The target is a GatB/YqeY domain-containing protein from Hyphomicrobiales. The site of interest is a helical surface toward its C-terminal end, and the binder is a nanobody of 125 residues.

Target sequence: MNDVVTENAGEAMKAQLRRDLRAAMKRGDKDETAVLRELVAALDNAEAAPLRQERPSVDRHSFSDGSAEGVRRALTQEDVHAVLLGEMKARVESAAEFARLGAEARSIALNAEIRILRRYVQQ

Starting nanobody: DVQLVESGGGLVQPGGSLRLSCAASGFTSSDYVMGWFRQAPGKEREFIGAISWGVGVTYYAISERGRFTISRDNSKNTLYLQMNSLRPEDTAVYYCAALREAVLEGIKPEEFDYWGQGTLVTVSS

Backbone model:
Amino acid sequence: MNDVVTENAGEAMKAQLRRDLRAAMKRGDKDETAVLRELVAALDNAEAAPLRQERPSVDRHSFSDGSAEGVRRALTQEDVHAVLLGEMKARVESAAEFARLGAEARSIALNAEIRILRRYVQQ
Amino acid sequence: DVQLVESGGGLVQPGGSLRLSCAASGFTSSDYVMGWFRQAPGKEREFIGAISWGVGVTYYAISERGRFTISRDNSKNTLYLQMNSLRPEDTAVYYCAALREAVLEGIKPEEFDYWGQGTLVTVSS
């Protein structure tokens, strides 16, 4: 079995996420479905991250070729890991805040999301 | 089997500083929370703060205002509590605690499965 090109780590991860998303939808698992959709979106955002440096190009040729959204960059395996880890850290921080405030049900729900995320962070 | 061993307690003058350590062993993954509690005489155990070990996120009790800092050394599986500007009311037995979860769901002692023996900190006026 010949491998896919490793320089397309973002697309490989999104393909895996989309397969798992379809399986979760088929099972009716709304919580997993929501998390997986968010992970795909996070990877999409990371592919556009260079254009979100708070400093739009002065010479944007938005009408020159009809390309949507401009330039997207390929994510490395390290980029994918950083994106997924960032999503996990954000949820851990929110869960901790809810636990501190006594909102345990919200923290429990976030912990469930973190368990789903962990499958992909620890590949 | 999980074991937690605290050290670093002792007698310190008001305004002083002290660093507590908690060496952990027996965890098979990084999916655990470690934290600090203290218990003054006649009081219930009080949450100080914790760290989600796998991701390194720290969080503190609402009542803490920056005198205490939690940190870790991954290579030694050791949790630290740096205590500065100590006051007599900080006198207590300090406990290290742990839980096999990625994040805390509550801050009560009942949430934690593993406990150290405690180390006494006395702040004398």

Residues are numbered sequentially along each chain, not by an antibody scheme. Every structure and outcome here is computed, with no laboratory measurement behind it. Each design makes one substitution in the parent, meaning the best design so far.

Q: Does the nanobody lose affinity for the target when its CDR1 loop carries Asp31 to Phe?

A: No, it is predicted to gain a great deal. The starting nanobody cannot be placed reliably on the target, whereas this design settles with Phe31 against target Met88, Arg118 and Gln122. An aromatic ring can rest on methionine and on the carbon stems of longer polar side chains, so it plausibly supplies an anchor that a short, charged aspartate cannot. This design becomes the parent.

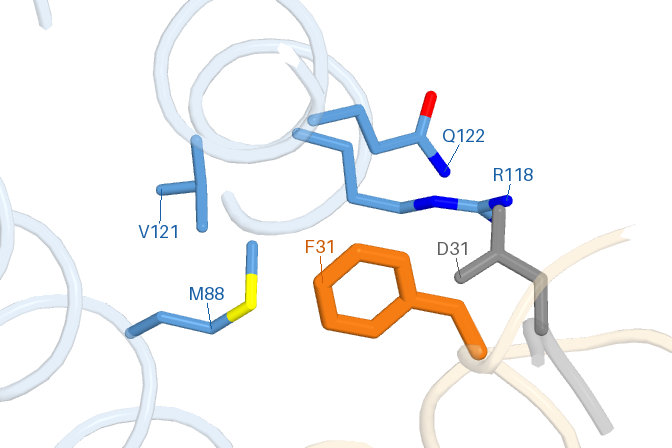
Asp31 to Phe, with the old side chain in gray, the new one in orange, and target Met88, Arg118, Val121 and Gln122 in blue. Dashes in these pictures mark polar contacts in a single prediction; some don't hold up in repeat predictions, and the text doesn't count them.

Q: Which binds the target more tightly, the parent or a design with Tyr59 to Ser in CDR2?

A: The parent, by a wide predicted margin. Tyr59 lies against target Ala96, and with serine there the nanobody has no dependable placement. Serine is probably too small and polar to cover that alanine as the ring does. Tyr59 stays.

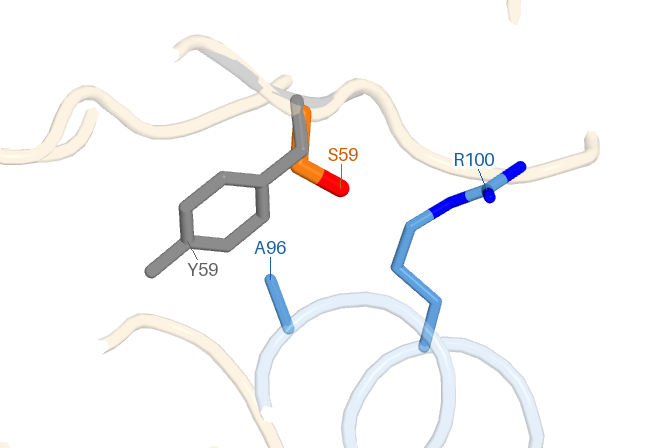
Tyr59 to Ser, overlaid on the parent's pose, with target Ala96 and Arg100.

Q: Does Leu104 to Lys, in CDR3, reduce the binder's affinity?

A: Yes, predicted affinity falls sharply. The backbone of Leu104 forms a hydrogen bond with target Ser107, while the lysine design finds no convincing binding mode. Lysine has the same backbone, so that bond alone does not explain the loss, though bringing a charge to the interface may be costly. The substitution is dropped.

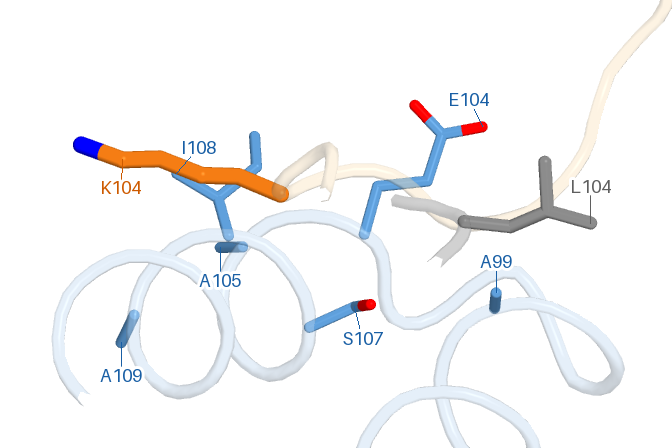
Binder Leu104 to Lys, overlaid on the parent's pose, with target residues including Ala99, Ser107 and Ile108.

Q: Is Ile107 to Leu, in CDR3, affinity-enhancing, affinity-reducing or affinity-neutral?

A: Affinity-enhancing, as modelled. Binder Ile107 only grazes target Ala99 and Arg100, but leucine packs against them. The side chains are equal in size, so the gain likely comes from shape: leucine branches farther from the backbone, which may put its bulk within reach. Although binder Phe31 loses contact with target Gln122, this design becomes the parent.

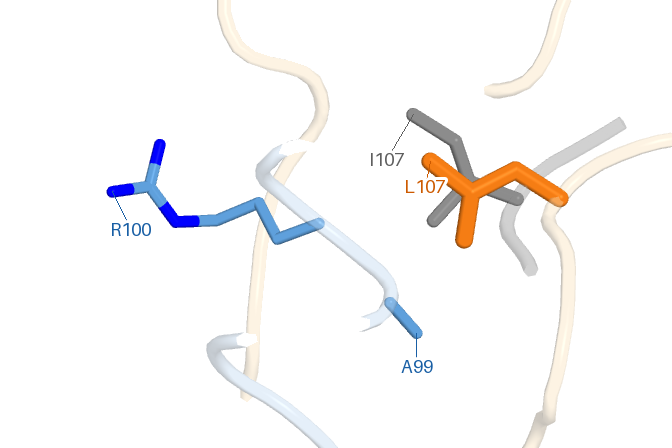
Binder Ile107 to Leu, with target Ala99 and Arg100.

Q: Would Val57 to Asn, in CDR2, be likely to compromise the binder's hold?

A: Yes, the hold is expected to weaken severely. Val57 sits against target Lys89, Val92 and Glu93, and the asparagine design cannot be positioned with confidence. Target Val92 and the stems of its charged neighbours probably form a greasy patch that suits valine better than a polar amide. Val57 is kept.

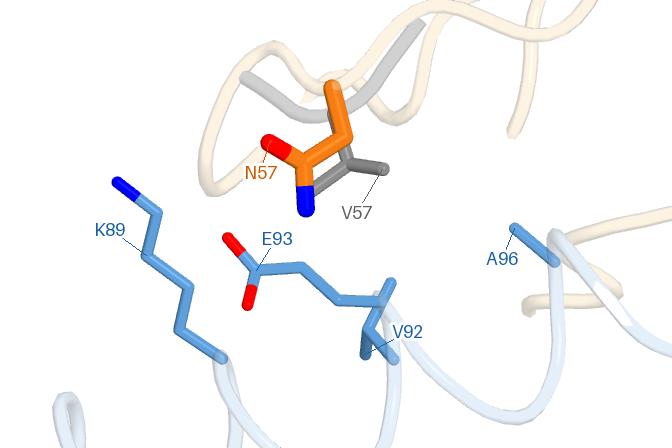
Val57 to Asn, overlaid on the parent's pose, with target Lys89, Val92, Glu93 and Ala96.

Q: Does a design with Glu105 to Ile, in CDR3, lose affinity?

A: No, it gains predicted affinity. Glu105 touches target Ile108 and Asn111, hydrogen-bonds to Asn111 and forms a salt bridge with Arg115. Isoleucine instead covers target Ala95, Ala96 and Ala99, while its backbone bonds to Asn111.

Elsewhere, binder Phe31 regains target Gln122, binder Tyr59 reaches target Ala99, and binder Ala102 meets target Arg118. Binder Val103 leaves target Val92, Ala95 and Ala96. Burying the alanine patch, together with these adjustments, appears to outweigh the lost salt bridge. Ile105 joins Phe31 and Leu107 in the parent.

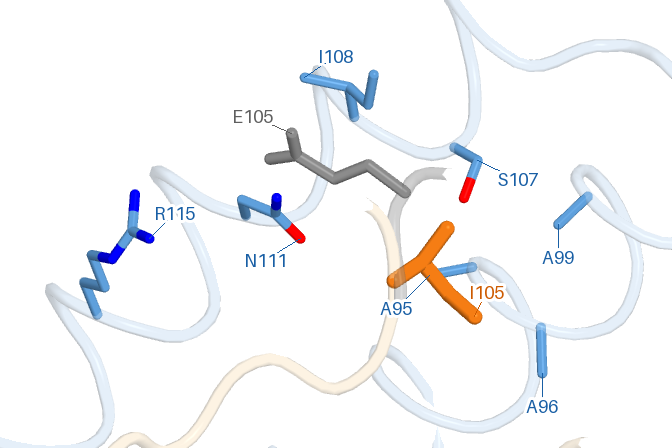
Glu105 to Ile, with target residues including Ala95, Ala96, Ala99, Asn111 and Arg115.

Q: Does Glu101 to Asp, in CDR3, reduce affinity for the target?

A: Yes, computed affinity drops steeply. Glu101 forms salt bridges with target Arg115 and Arg118. Aspartate keeps the bridge to Arg118 and adds a backbone hydrogen bond to it, but loses Arg115, and the pose shifts.

Binder Val57, Val103 and Leu104 pick up target Lys89, Met88 and Ile114, respectively, while binder Tyr59, Ala102 and Val103 lose target Ala99, Arg118 and Asn111. The charge is unchanged, which suggests that glutamate's extra reach matters. Glu101 remains.

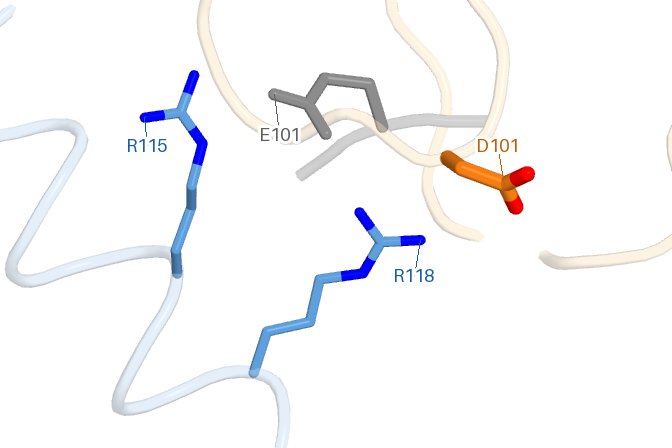
Glu101 to Asp, with target Arg115 and Arg118.

Q: If Leu104 to Lys is made in the current parent, with its altered CDR3, which design binds more tightly?

A: The parent is predicted to bind far more tightly. Leu104 now rests on target Val92, and lysine again leaves the nanobody without a reliable pose. A charged side chain is probably a poor partner for that nonpolar surface, and the neighbouring substitutions do not rescue it. The parent is unchanged.

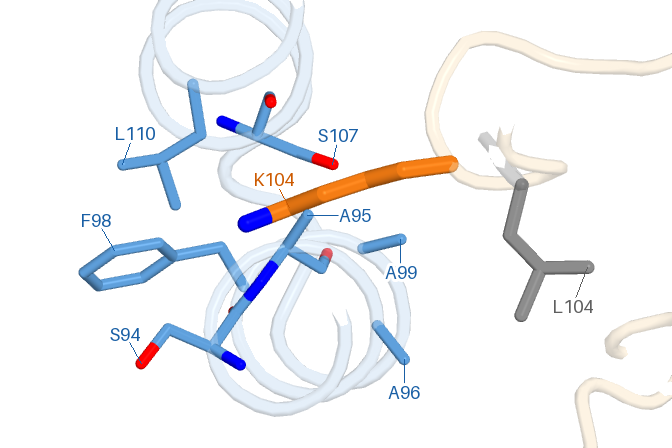
Binder Leu104 to Lys, overlaid on the parent's pose, with target residues including Ala95, Phe98, Ser107 and Leu110.

Q: How would you categorise Ser52 to Leu, in CDR2: does it enhance, reduce or preserve affinity?

A: It greatly reduces predicted affinity. Ser52 makes only glancing contact with target Val92, and with leucine no well-defined complex emerges. A light contact need not mean there is room to fill, and the larger side chain may crowd the interface or disturb its own loop. Ser52 stays.

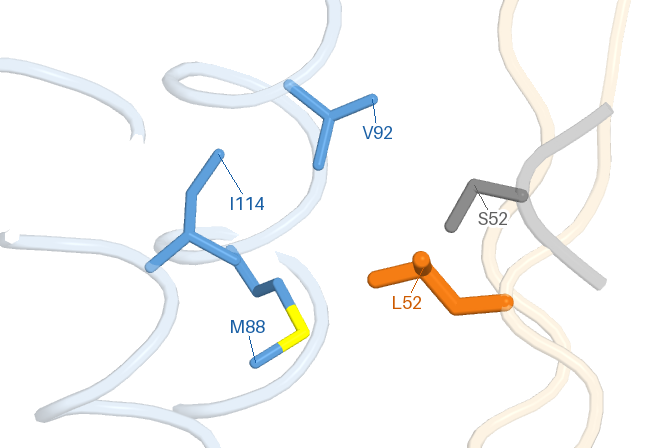
Ser52 to Leu, with target Met88, Val92 and Ile114.

Q: Would Tyr59 to Arg, in CDR2, be likely to loosen the binder's hold?

A: Yes, the modelled hold is much weaker. Tyr59 now spans target Ala96, Ala99 and Arg100, whereas arginine merely brushes Ala99. Binder Phe31 gains a backbone hydrogen bond to target Arg118, but binder Ala102, Val103 and Leu104 come away from target Arg118, Arg115 and Val92, respectively. A flexible, charged chain probably covers the alanines poorly and may be repelled by target Arg100. The design is set aside.

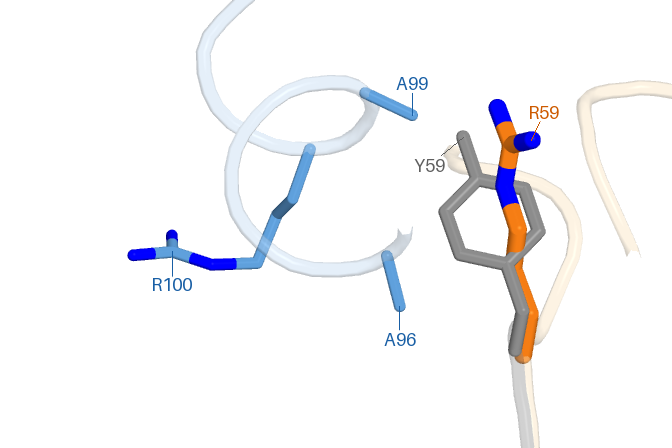
Tyr59 to Arg, with target Ala96, Ala99 and Arg100.

Q: Does the binder lose affinity with Ser52 to Phe, in CDR2?

A: Yes, the predicted loss is large. Phenylalanine packs against target Val92, which serine hardly reaches, and binder Val57 and Ile62 gain target Lys89 and Arg100, respectively. However, binder Tyr59 separates from target Ala99 and Arg100, and binder Glu101 loses its salt bridge to target Arg115. As with leucine, bulk here seems to spoil the wider fit. Serine is retained.

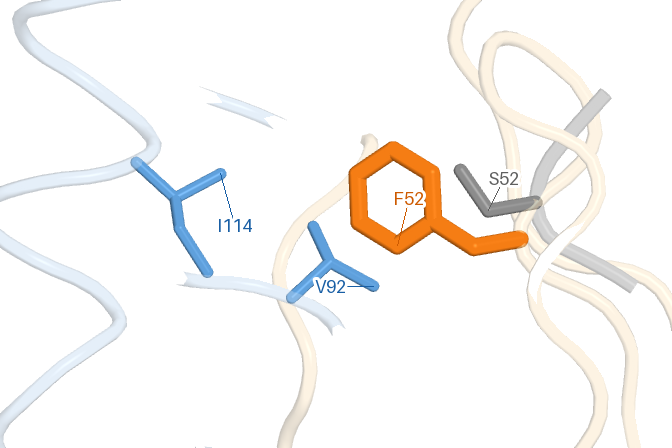
Ser52 to Phe, with target Val92 and Ile114.

Q: Between the parent and a design with Ala102 to Gly in CDR3, which binds more tightly?

A: The prediction strongly favours the parent. Ala102 packs against target Arg118, while glycine only skims Asn111, Ile114 and Arg118. Binder Tyr59, Val103 and Ile105 also lose target Arg100, Ile114 and Ala99, respectively. Removing the methyl group takes away packing surface and may make the loop more flexible. Ala102 is kept.

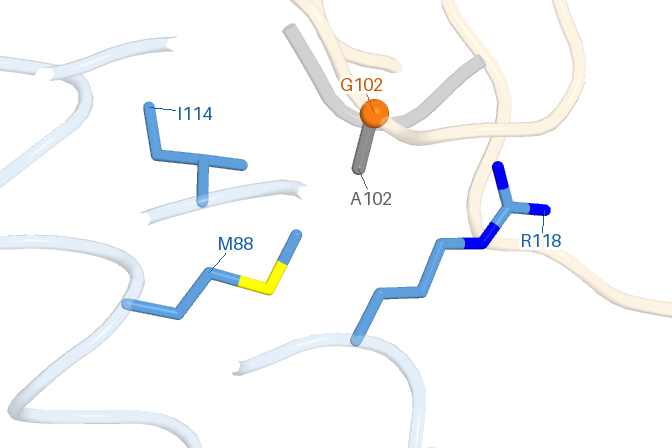
Ala102 to Gly, with target Met88, Ile114 and Arg118.

Q: Does Leu104 to Ile, in CDR3, lower the binder's affinity?

A: Yes, modelled affinity is far lower. Leucine's contact with target Val92 gives way to a backbone hydrogen bond with target Ser107. Binder Ile105 gains target Ile108, but binder Val55 loses target Leu85, and binder Tyr59 loses target Ala99 and Arg100. Since isoleucine and lysine both fare poorly, this position appears to need leucine's shape as well as its nonpolar character. Leu104 remains.

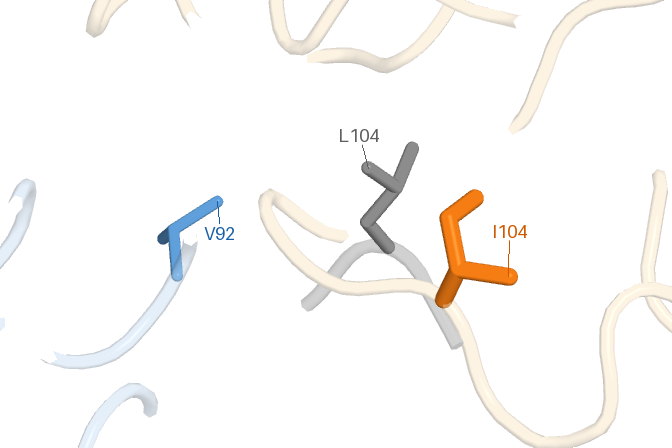
Binder Leu104 to Ile, with target Val92.

Q: Would you class Tyr59 to Ile, in CDR2, as affinity-enhancing, affinity-reducing or affinity-neutral?

A: Affinity-reducing in the prediction, though the drop is smaller than with serine or arginine. Isoleucine keeps tyrosine's contacts with target Ala96 and Arg100 but misses Ala99.

Binder Val57 gains target Lys89, and binder Val103 trades target Arg115 for Val92. Binder Glu101 gains a hydrogen bond to target Asn111, but it and binder Ala102 lose target Arg118. A nonpolar side chain seems to do part of the job of the broader ring. Tyr59 stays.

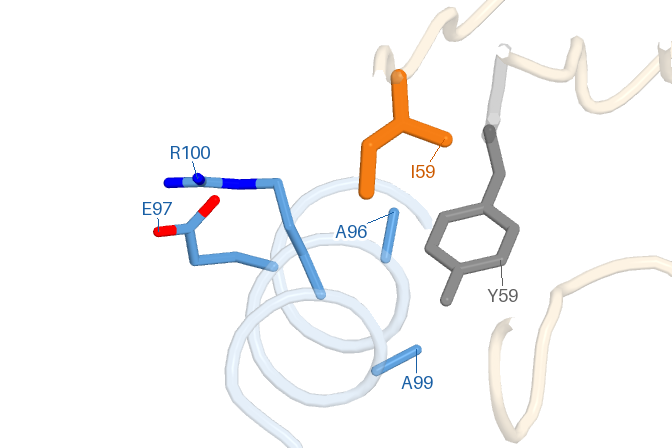
Tyr59 to Ile, with target Ala96, Glu97, Ala99 and Arg100.

Q: Is Glu101 to Ser, in CDR3, likely to compromise the hold on the target?

A: Yes, a major weakening is predicted. Glutamate pairs with target Arg115 and Arg118, and the serine design has no trustworthy placement. Serine is short and neutral, so together with the aspartate result this suggests a need for both charge and length. The parent keeps Glu101.

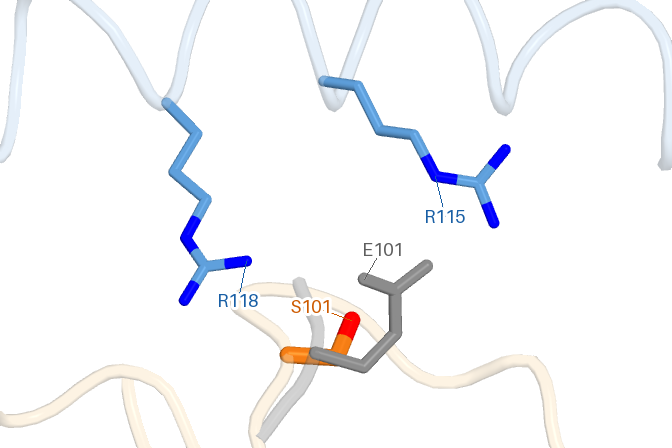
Glu101 to Ser, overlaid on the parent's pose, with target Arg115 and Arg118.

Q: Does a design with Val55 to Gln, in CDR2, lose affinity?

A: Yes, it loses much of its predicted affinity. Val55 nestles among target Leu85, Met88, Lys89 and Val92, but with glutamine the binding mode becomes uncertain. This largely hydrophobic patch probably accommodates a compact valine better than a longer, polar amide. The substitution is not kept.

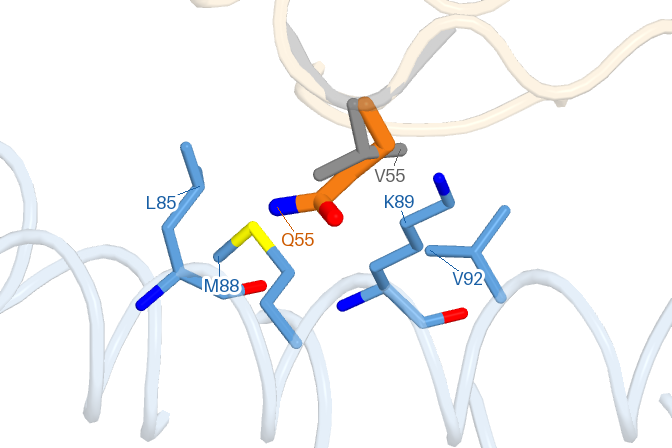
Val55 to Gln, overlaid on the parent's pose, with target Leu85, Met88, Lys89 and Val92.

The best design overall combines Asp31 to Phe, Glu105 to Ile and Ile107 to Leu. Its interface is modelled with confidence, and it is predicted to bind far better than the starting nanobody.

Final sequence: DVQLVESGGGLVQPGGSLRLSCAASGFTSSFYVMGWFRQAPGKEREFIGAISWGVGVTYYAISERGRFTISRDNSKNTLYLQMNSLRPEDTAVYYCAALREAVLIGLKPEEFDYWGQGTLVTVSS

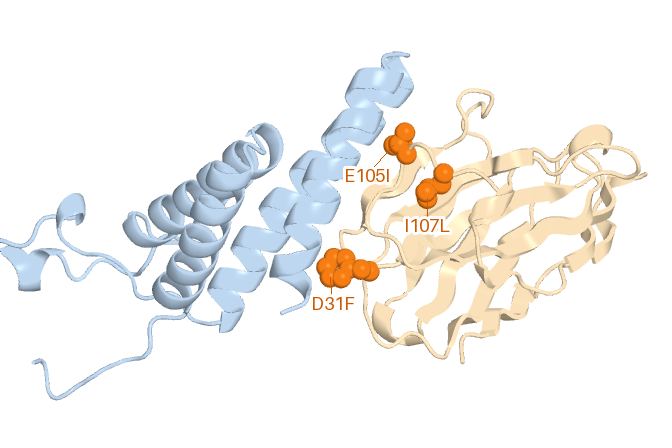
The whole final complex, with the target in pale blue, the binder in pale orange, and side chains that differ from the start as orange spheres.

Against this target, the predictions favour closely fitted nonpolar side chains alongside a well-placed acid. Binder position 31 benefits from an aromatic ring against target Met88, Arg118, Val121 and Gln122. In CDR2, compact valines at 55 and 57 suit the surface around target Val92, and a broad tyrosine at 59 suits target Ala96, Ala99 and Arg100.

In CDR3, they favour Glu101 for reaching target Arg115 and Arg118, Ala102 against target Arg118, Leu104 against target Val92, and Ile105 over the target's alanine patch. Leucine is preferred to isoleucine at binder position 107, although it is not among the main contacts of the final complex. Binder Val103 meets target Asn111, Ile114 and Arg115, but its alternatives are untested.

The predictions disfavour polar replacements at binder positions 55, 57, 59 and 104, bulk at 52, and glycine at 102. They also argue against assuming that a conservative substitution is safe, since shortening Glu101 or moving the branch of Leu104 carries a large predicted cost.